The target was a stress-response A/B barrel domain-containing protein.

Target sequence: MSLVHNVFFVLNDDSTTAQDQLVASCHKYLRDHPGVTFFAAGKRTSDLCRPVNDQEFHVGLHVIFDTREAHDVYQTAPDHLQFIEENKATWKSVRVCDTDA

Starting nanobody, numbered sequentially along the chain: EVQLVESGGGVVQPGRSLRLSCAASGFDFSGHSMHWVRQAPGKGLEWIGNIGVTGITNYNPSLKSLVTISRDDSTNTLYLQMNSLRAEDTAIYYCARDQLGSLEVDPLLGIDSWGKGTLVTVSS

Predicted complex (target, then binder):
Amino acid sequence: MSLVHNVFFVLNDDSTTAQDQLVASCHKYLRDHPGVTFFAAGKRTSDLCRPVNDQEFHVGLHVIFDTREAHDVYQTAPDHLQFIEENKATWKSVRVCDTDA
Amino acid sequence: EVQLVESGGGVVQPGRSLRLSCAASGFDFSGHSMHWVRQAPGKGLEWIGNIGVTGITNYNPSLKSLVTISRDDSTNTLYLQMNSLRAEDTAIYYCARDQLGSLEVDPLLGIDSWGKGTLVTVSS
């Protein structure tokens, strides 16, 4: 059973530069982990703004793991910990939505 | 068993500097981010700052100019340097370990182990 891991970041500094830096950090540290079958990270699509479109985040991170175990290993992997160390101070809030698929 | 033992506390005059130490054992110290937290008499916990595994530090903005956090992984020791101490800096100072992989923005929610604390009293 795959695990779909979706993370939505709100930044303290919401400038384009700060958002681009977080996106680059996601690609640098989070893309290449065992068991990842899909990876995407990017800025919120600003022109999709129907009432149902959540507008209260800046960067989305989307990772699909082929097993729950691959997700659990990823959570403590050195690159994941480095991502957190470098970026956590820039976050105003983080929302995580995990789905069994 | 995780142990965090703070030392270096005591009575110090206003305007002086003080360095606190925290001896860590029972876990891979070099693999964890570490925090300093304080609690003044009758007050809540106040996060001072943290230091990551590569030495990146983050500080409570209200204290940033007054404190420096460092670590020595060869001796499993965390340090807090405090300068220009004031009476309001009187508190119990705690060493604390960050939970691996935590995304908690509130640093206090990300702490999984605490020391017993060392008392610093700033008094003339």

All structures and changes in binding described here were predicted by computer, not measured in the laboratory.

Trial 1 swapped L to P at position 103, in the binder's CDR3 loop, and was predicted to weaken binding greatly. L103 had rested against the target's I84, W91 and V94, a hydrophobic group contributed by a helix, a loop and a strand. The proline variant could not be placed reliably on the target. Proline has less reach than leucine and restricts the backbone, so it may have both uncovered this patch and distorted CDR3.

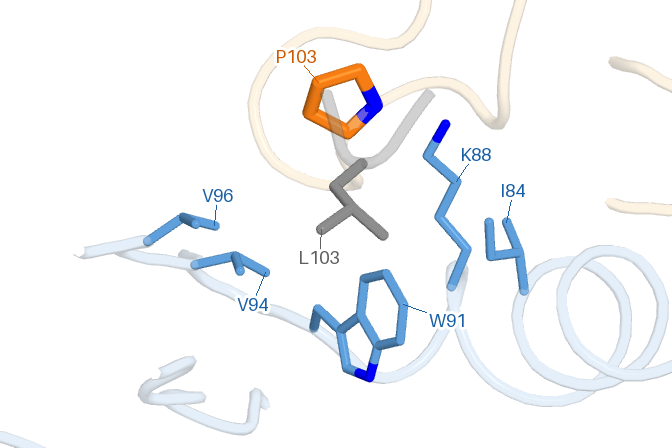
L to P at position 103, overlaid on the earlier pose, with the old side chain gray, the new one orange and target residues I84, K88, W91, V94 and V96 blue. The close-ups each come from a single predicted structure, whose polar contacts are dashed; the text counts only contacts that most of the models share.

In trial 2, V to I at position 105 of CDR3 underperformed the starting design in silico. V105 had lain against the target's W91, K92 and S93, where a loop runs into a strand. With isoleucine, the binder's placement was uncertain. The swap kept the branched, hydrophobic character and added only a methylene group, which suggested that size mattered here.

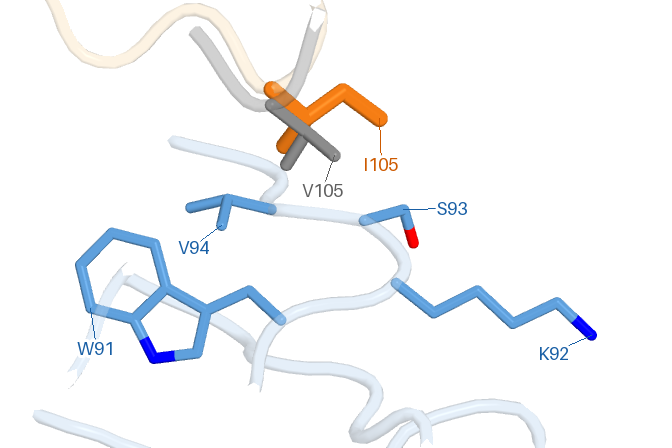
V to I at position 105, overlaid on the earlier pose beside target residues W91, K92, S93 and V94.

Trial 3 changed E to W at position 104 of CDR3, and the modelled interface deteriorated. E104 had formed a backbone hydrogen bond with the target's K88, whereas the variant had no dependable bound arrangement. Tryptophan has the same backbone groups, but its bulky, uncharged side chain may have altered how the loop presented them.

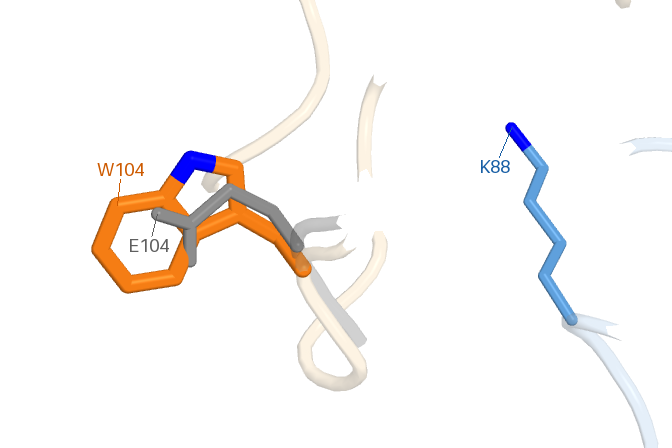
E to W at position 104, shown with the target's K88.

With G to F at position 101 of CDR3, trial 4 was predicted to weaken binding. G101 had only grazed the target's helical residues Q75, H80, L81 and I84. An aromatic ring might seem a way to build on such light contact, but no trustworthy complex emerged. There may have been too little room for a ring, or the loop may have needed glycine's backbone freedom.

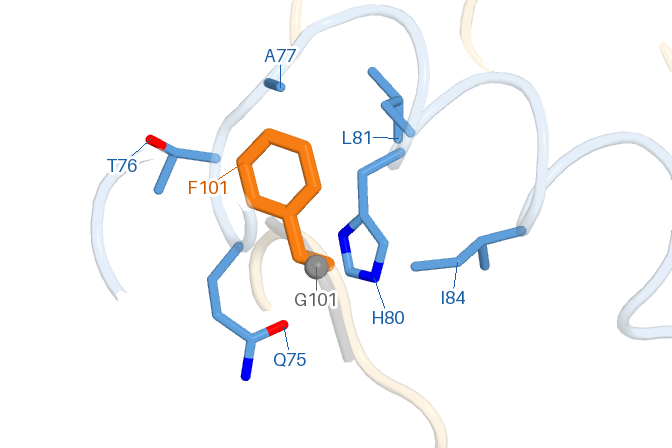
G to F at position 101, among target residues Q75, T76, A77, H80, L81 and I84.

Trial 5, L to R at position 103, fell far below the starting design in silico. Leucine's contacts with the target's I84, W91 and V94 gave way to an uncertain docking. Arginine has ample length, but its charged tip is costly to bury, and this nonpolar patch probably offered little in compensation.

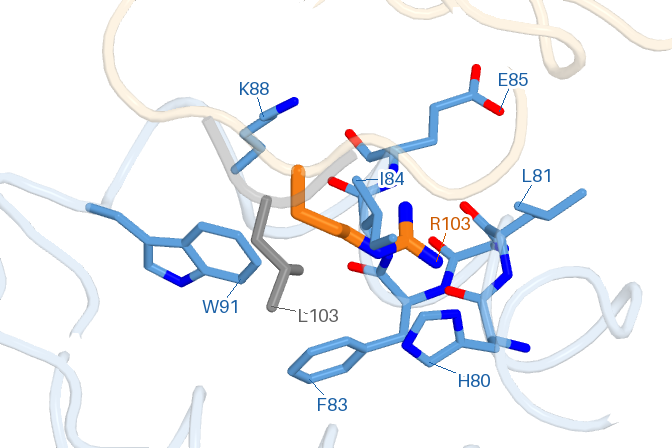
L to R at position 103, superimposed on the earlier pose, with target residues including I84, E85, K88 and W91.

In trial 6, the swap was S to K at position 102 of CDR3, and the modelled interface deteriorated sharply. S102 had made a backbone hydrogen bond with the target's K88, and the variant could not be positioned with confidence. A long, positive side chain so near a target lysine could have brought both crowding and charge repulsion.

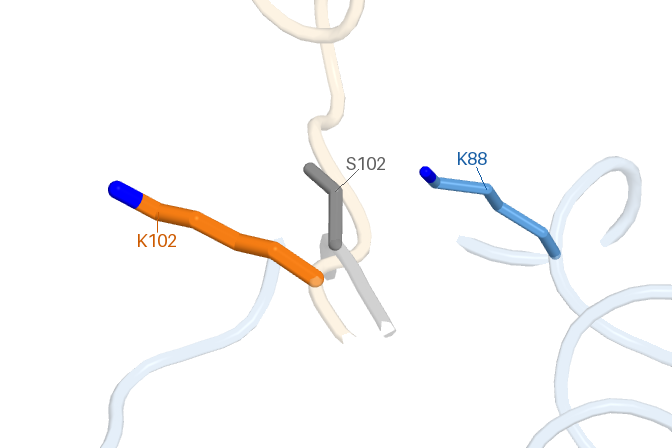
S to K at position 102, superimposed on the earlier pose near the target's K88.

Trial 7 made the swap E to D at position 104, which was predicted to weaken binding. The complex was too uncertain to show whether the backbone hydrogen bond to the target's K88 survived. Because aspartate kept the negative charge, charge alone could not explain the preference for glutamate. Its length or its influence on the backbone may have suited the loop better than either aspartate or tryptophan.

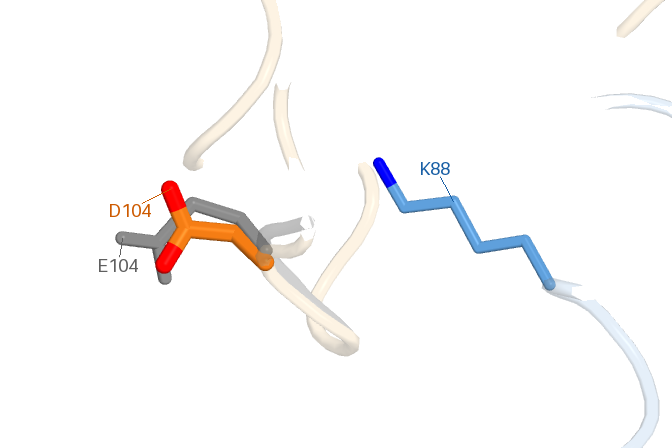
E to D at position 104, alongside the target's K88.

Trial 8 changed G to E at position 52, in CDR2, and underperformed by a wide margin in silico. G52 had sat just within reach of the target's E85, which was hydrogen-bonded to the binder's V53 and T54. The variant yielded no reliable binding geometry. Glutamate probably crowded this close approach while setting one negative charge beside another.

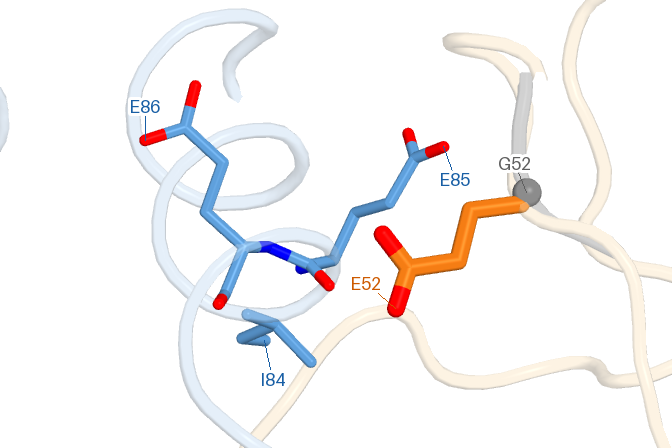
G to E at position 52, laid over the earlier pose with target residues I84, E85 and E86.

For L to Y at position 103, in trial 9, the prediction was much weaker binding. Unlike leucine, tyrosine gave no dependable fit against the target's I84, W91 and V94. Its rigid ring and polar hydroxyl may have been hard to accommodate. Together with proline and arginine, it pointed to a patch suited to a medium-sized aliphatic side chain.

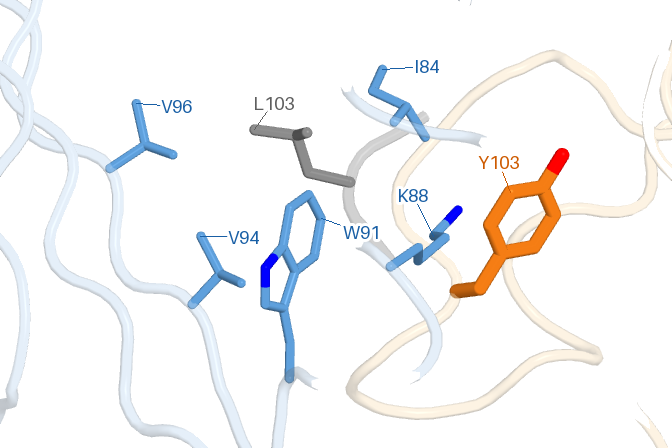
L to Y at position 103, laid over the earlier pose with target residues I84, K88, W91, V94 and V96.

Trial 10 swapped G to Y at position 101, and the modelled interface deteriorated. Glycine's glancing contacts with the target's Q75, H80, L81 and I84 again gave way to an unresolved placement. Tyrosine and phenylalanine both fell short, so the likelier cause was something they shared, either the large ring or the loss of glycine's flexibility.

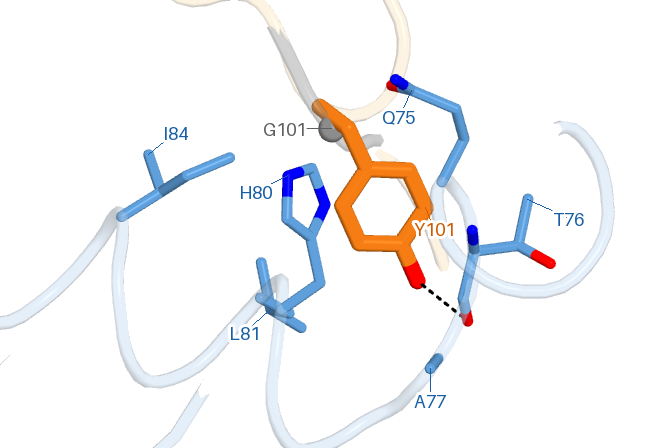
G to Y at position 101, with target residues Q75, T76, A77, H80, L81 and I84.

In trial 11, V to L at position 105 underperformed in silico against the starting design, still the best design so far. The variant's position was too doubtful to compare with valine's fit against the target's W91, K92 and S93. Leucine and isoleucine branch differently but are equal in size, which again suggested a preference for the smaller valine.

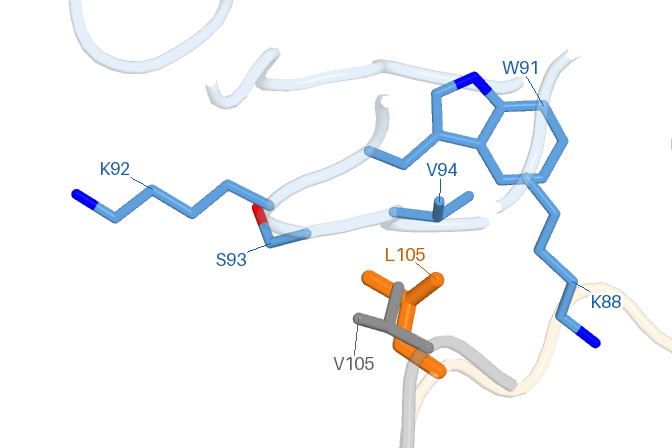
V to L at position 105, with target residues K88, W91, K92, S93 and V94.

Trial 12 changed D to E at position 98 of CDR3 and was predicted to strengthen binding. D98 had made only marginal contact with K88 on the target's helix, whereas E98 formed a salt bridge with it. The extra methylene group apparently carried the same negative charge far enough to pair with the lysine. E98 was carried forward into the following trials.

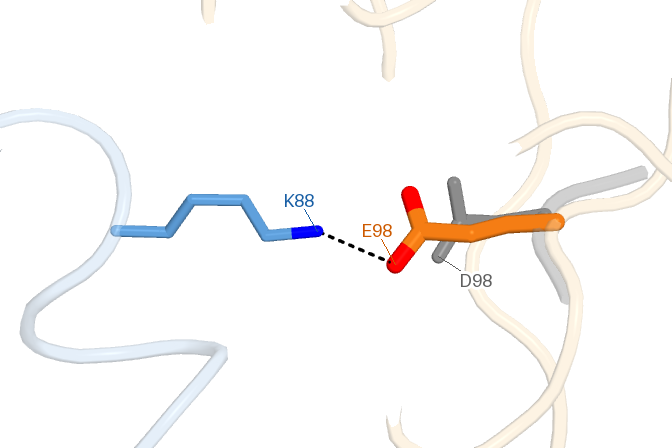
D to E at position 98, shown with the target's K88.

Trial 13 added I to Y at position 56, in CDR2, and underperformed the E98 design in silico. Both isoleucine and tyrosine leaned against the target's E85, so the ring found no new partner. Meanwhile, the binder's V53 lost its backbone hydrogen bond to E85. The larger residue may have nudged CDR2 out of position without offering anything in return, and I56 was retained.

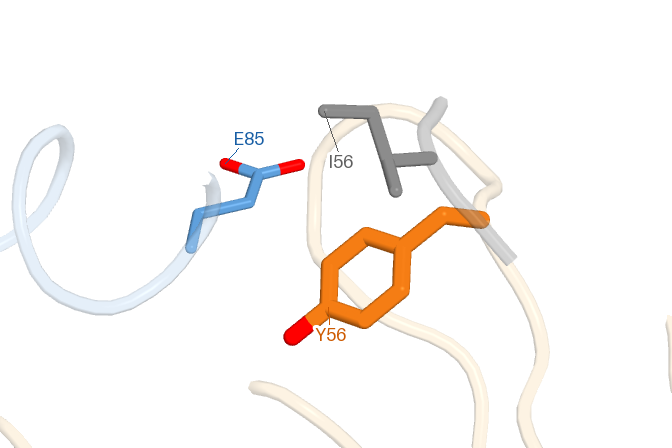
I to Y at position 56, beside the target's E85.

With G to I at position 31 of CDR1, in trial 14, the modelled interface improved. G31 had made no consistent contact with the target, and I31 only brushed the target's L81. So faint a contact did not readily explain the gain, although an effect on the shape of CDR1 was possible. The best design so far now carried I31 and E98.

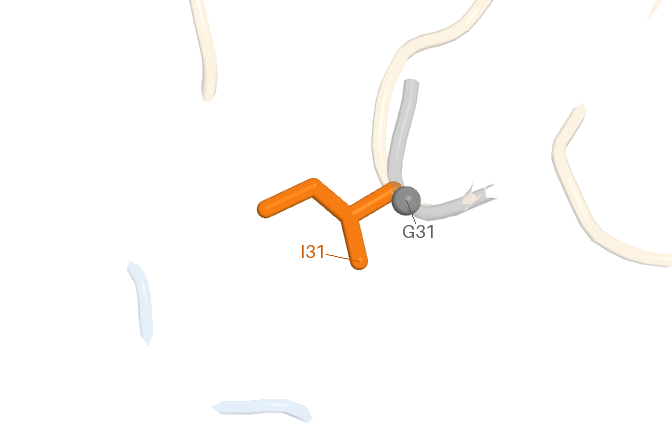
G to I at position 31, with no target residue near enough to be drawn.

Trial 15 applied V to L at position 105 to this updated design and was predicted to weaken binding. Leucine kept valine's contacts with the target's W91, K92 and S93 and also reached K88 and V94. The binder's E104 regained a backbone hydrogen bond to K88 that the best design so far lacked. These additions did not explain the outcome, and they showed that a more extensive interface need not be predicted to bind better. V105 stayed.

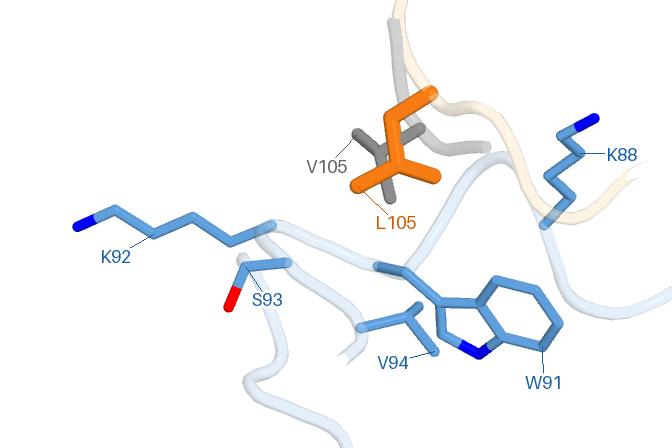
V to L at position 105, among target residues K88, W91, K92, S93 and V94.

In trial 16, V to F at position 53 of CDR2 outperformed the best design so far in silico. V53 had made a backbone hydrogen bond to the target's E85, whereas F53 lay against both L81 and E85, about a helical turn apart. The broad ring plausibly covered the leucine and the nonpolar stem of the glutamate well enough to outweigh the lost bond. F53 was kept alongside I31 and E98.

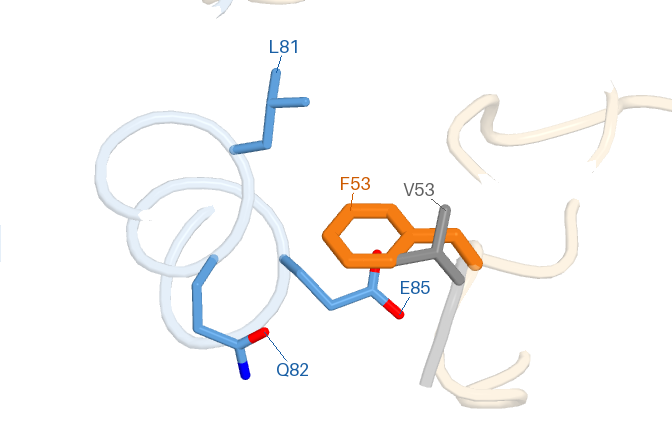
V to F at position 53, with target residues L81, Q82 and E85.

Trial 17 swapped G to D at position 52, and the modelled interface deteriorated severely. Glycine had made only light contact with the target's E85, yet with aspartate the binder could no longer be placed reliably. As with glutamate, crowding and repulsion from E85 were plausible causes. Since both replacements were acidic, the effects of size and charge could not be separated. G52 was retained.

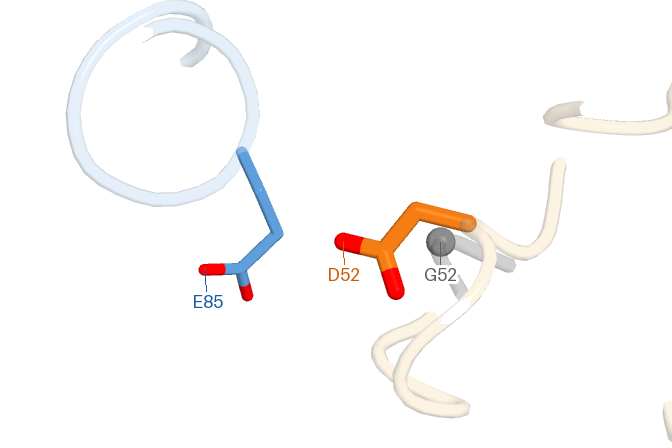
G to D at position 52, next to the target's E85.

The best design overall combined G to I at position 31, V to F at position 53 and D to E at position 98. It far outperformed the starting design in silico, and its interface was predicted with confidence.

Final sequence: EVQLVESGGGVVQPGRSLRLSCAASGFDFSIHSMHWVRQAPGKGLEWIGNIGFTGITNYNPSLKSLVTISRDDSTNTLYLQMNSLRAEDTAIYYCAREQLGSLEVDPLLGIDSWGKGTLVTVSS

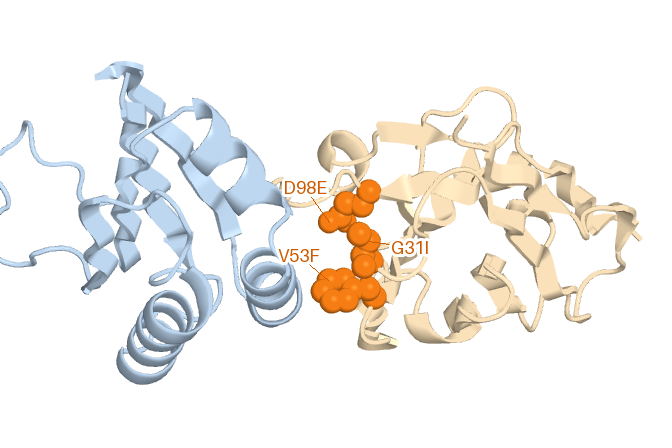
The whole final complex, with the target pale blue, the binder pale orange and the side chains that differ from the start as orange spheres.

The predictions favored a binder that covered the target's helical face around L81, E85 and K88 and extended to the neighboring loop and strand. In CDR3, this meant leucine at position 103 against the target's I84, W91 and V94, and a compact valine at position 105 against W91, K92 and S93. The binder's L100, never varied, covered the target's T76 and L81. The target's K88 was best met by a glutamate at binder position 98, long enough for a salt bridge, and by a backbone hydrogen bond from S102. Glutamate was also preferred at position 104, although it made no steady contact in the final complex.

In CDR2, the favored arrangement surrounded the target's E85 with an aromatic F53 that also reached L81, a hydrogen-bonding T54 (also never varied) and an aliphatic I56. In CDR1, isoleucine was preferred to glycine at position 31, for reasons the contacts left unclear.

The predictions weighed most heavily against acidic residues at binder position 52, lysine at 102, and proline, arginine or tyrosine at 103. They also disfavored aromatic rings at 101, tyrosine at 56, tryptophan or aspartate at 104, and larger aliphatic residues at 105. Added reach was favored where it met the target's L81 or paired with its K88, while the binder's G52 and G101, despite their slight contacts, were better left as glycine than given any replacement tried.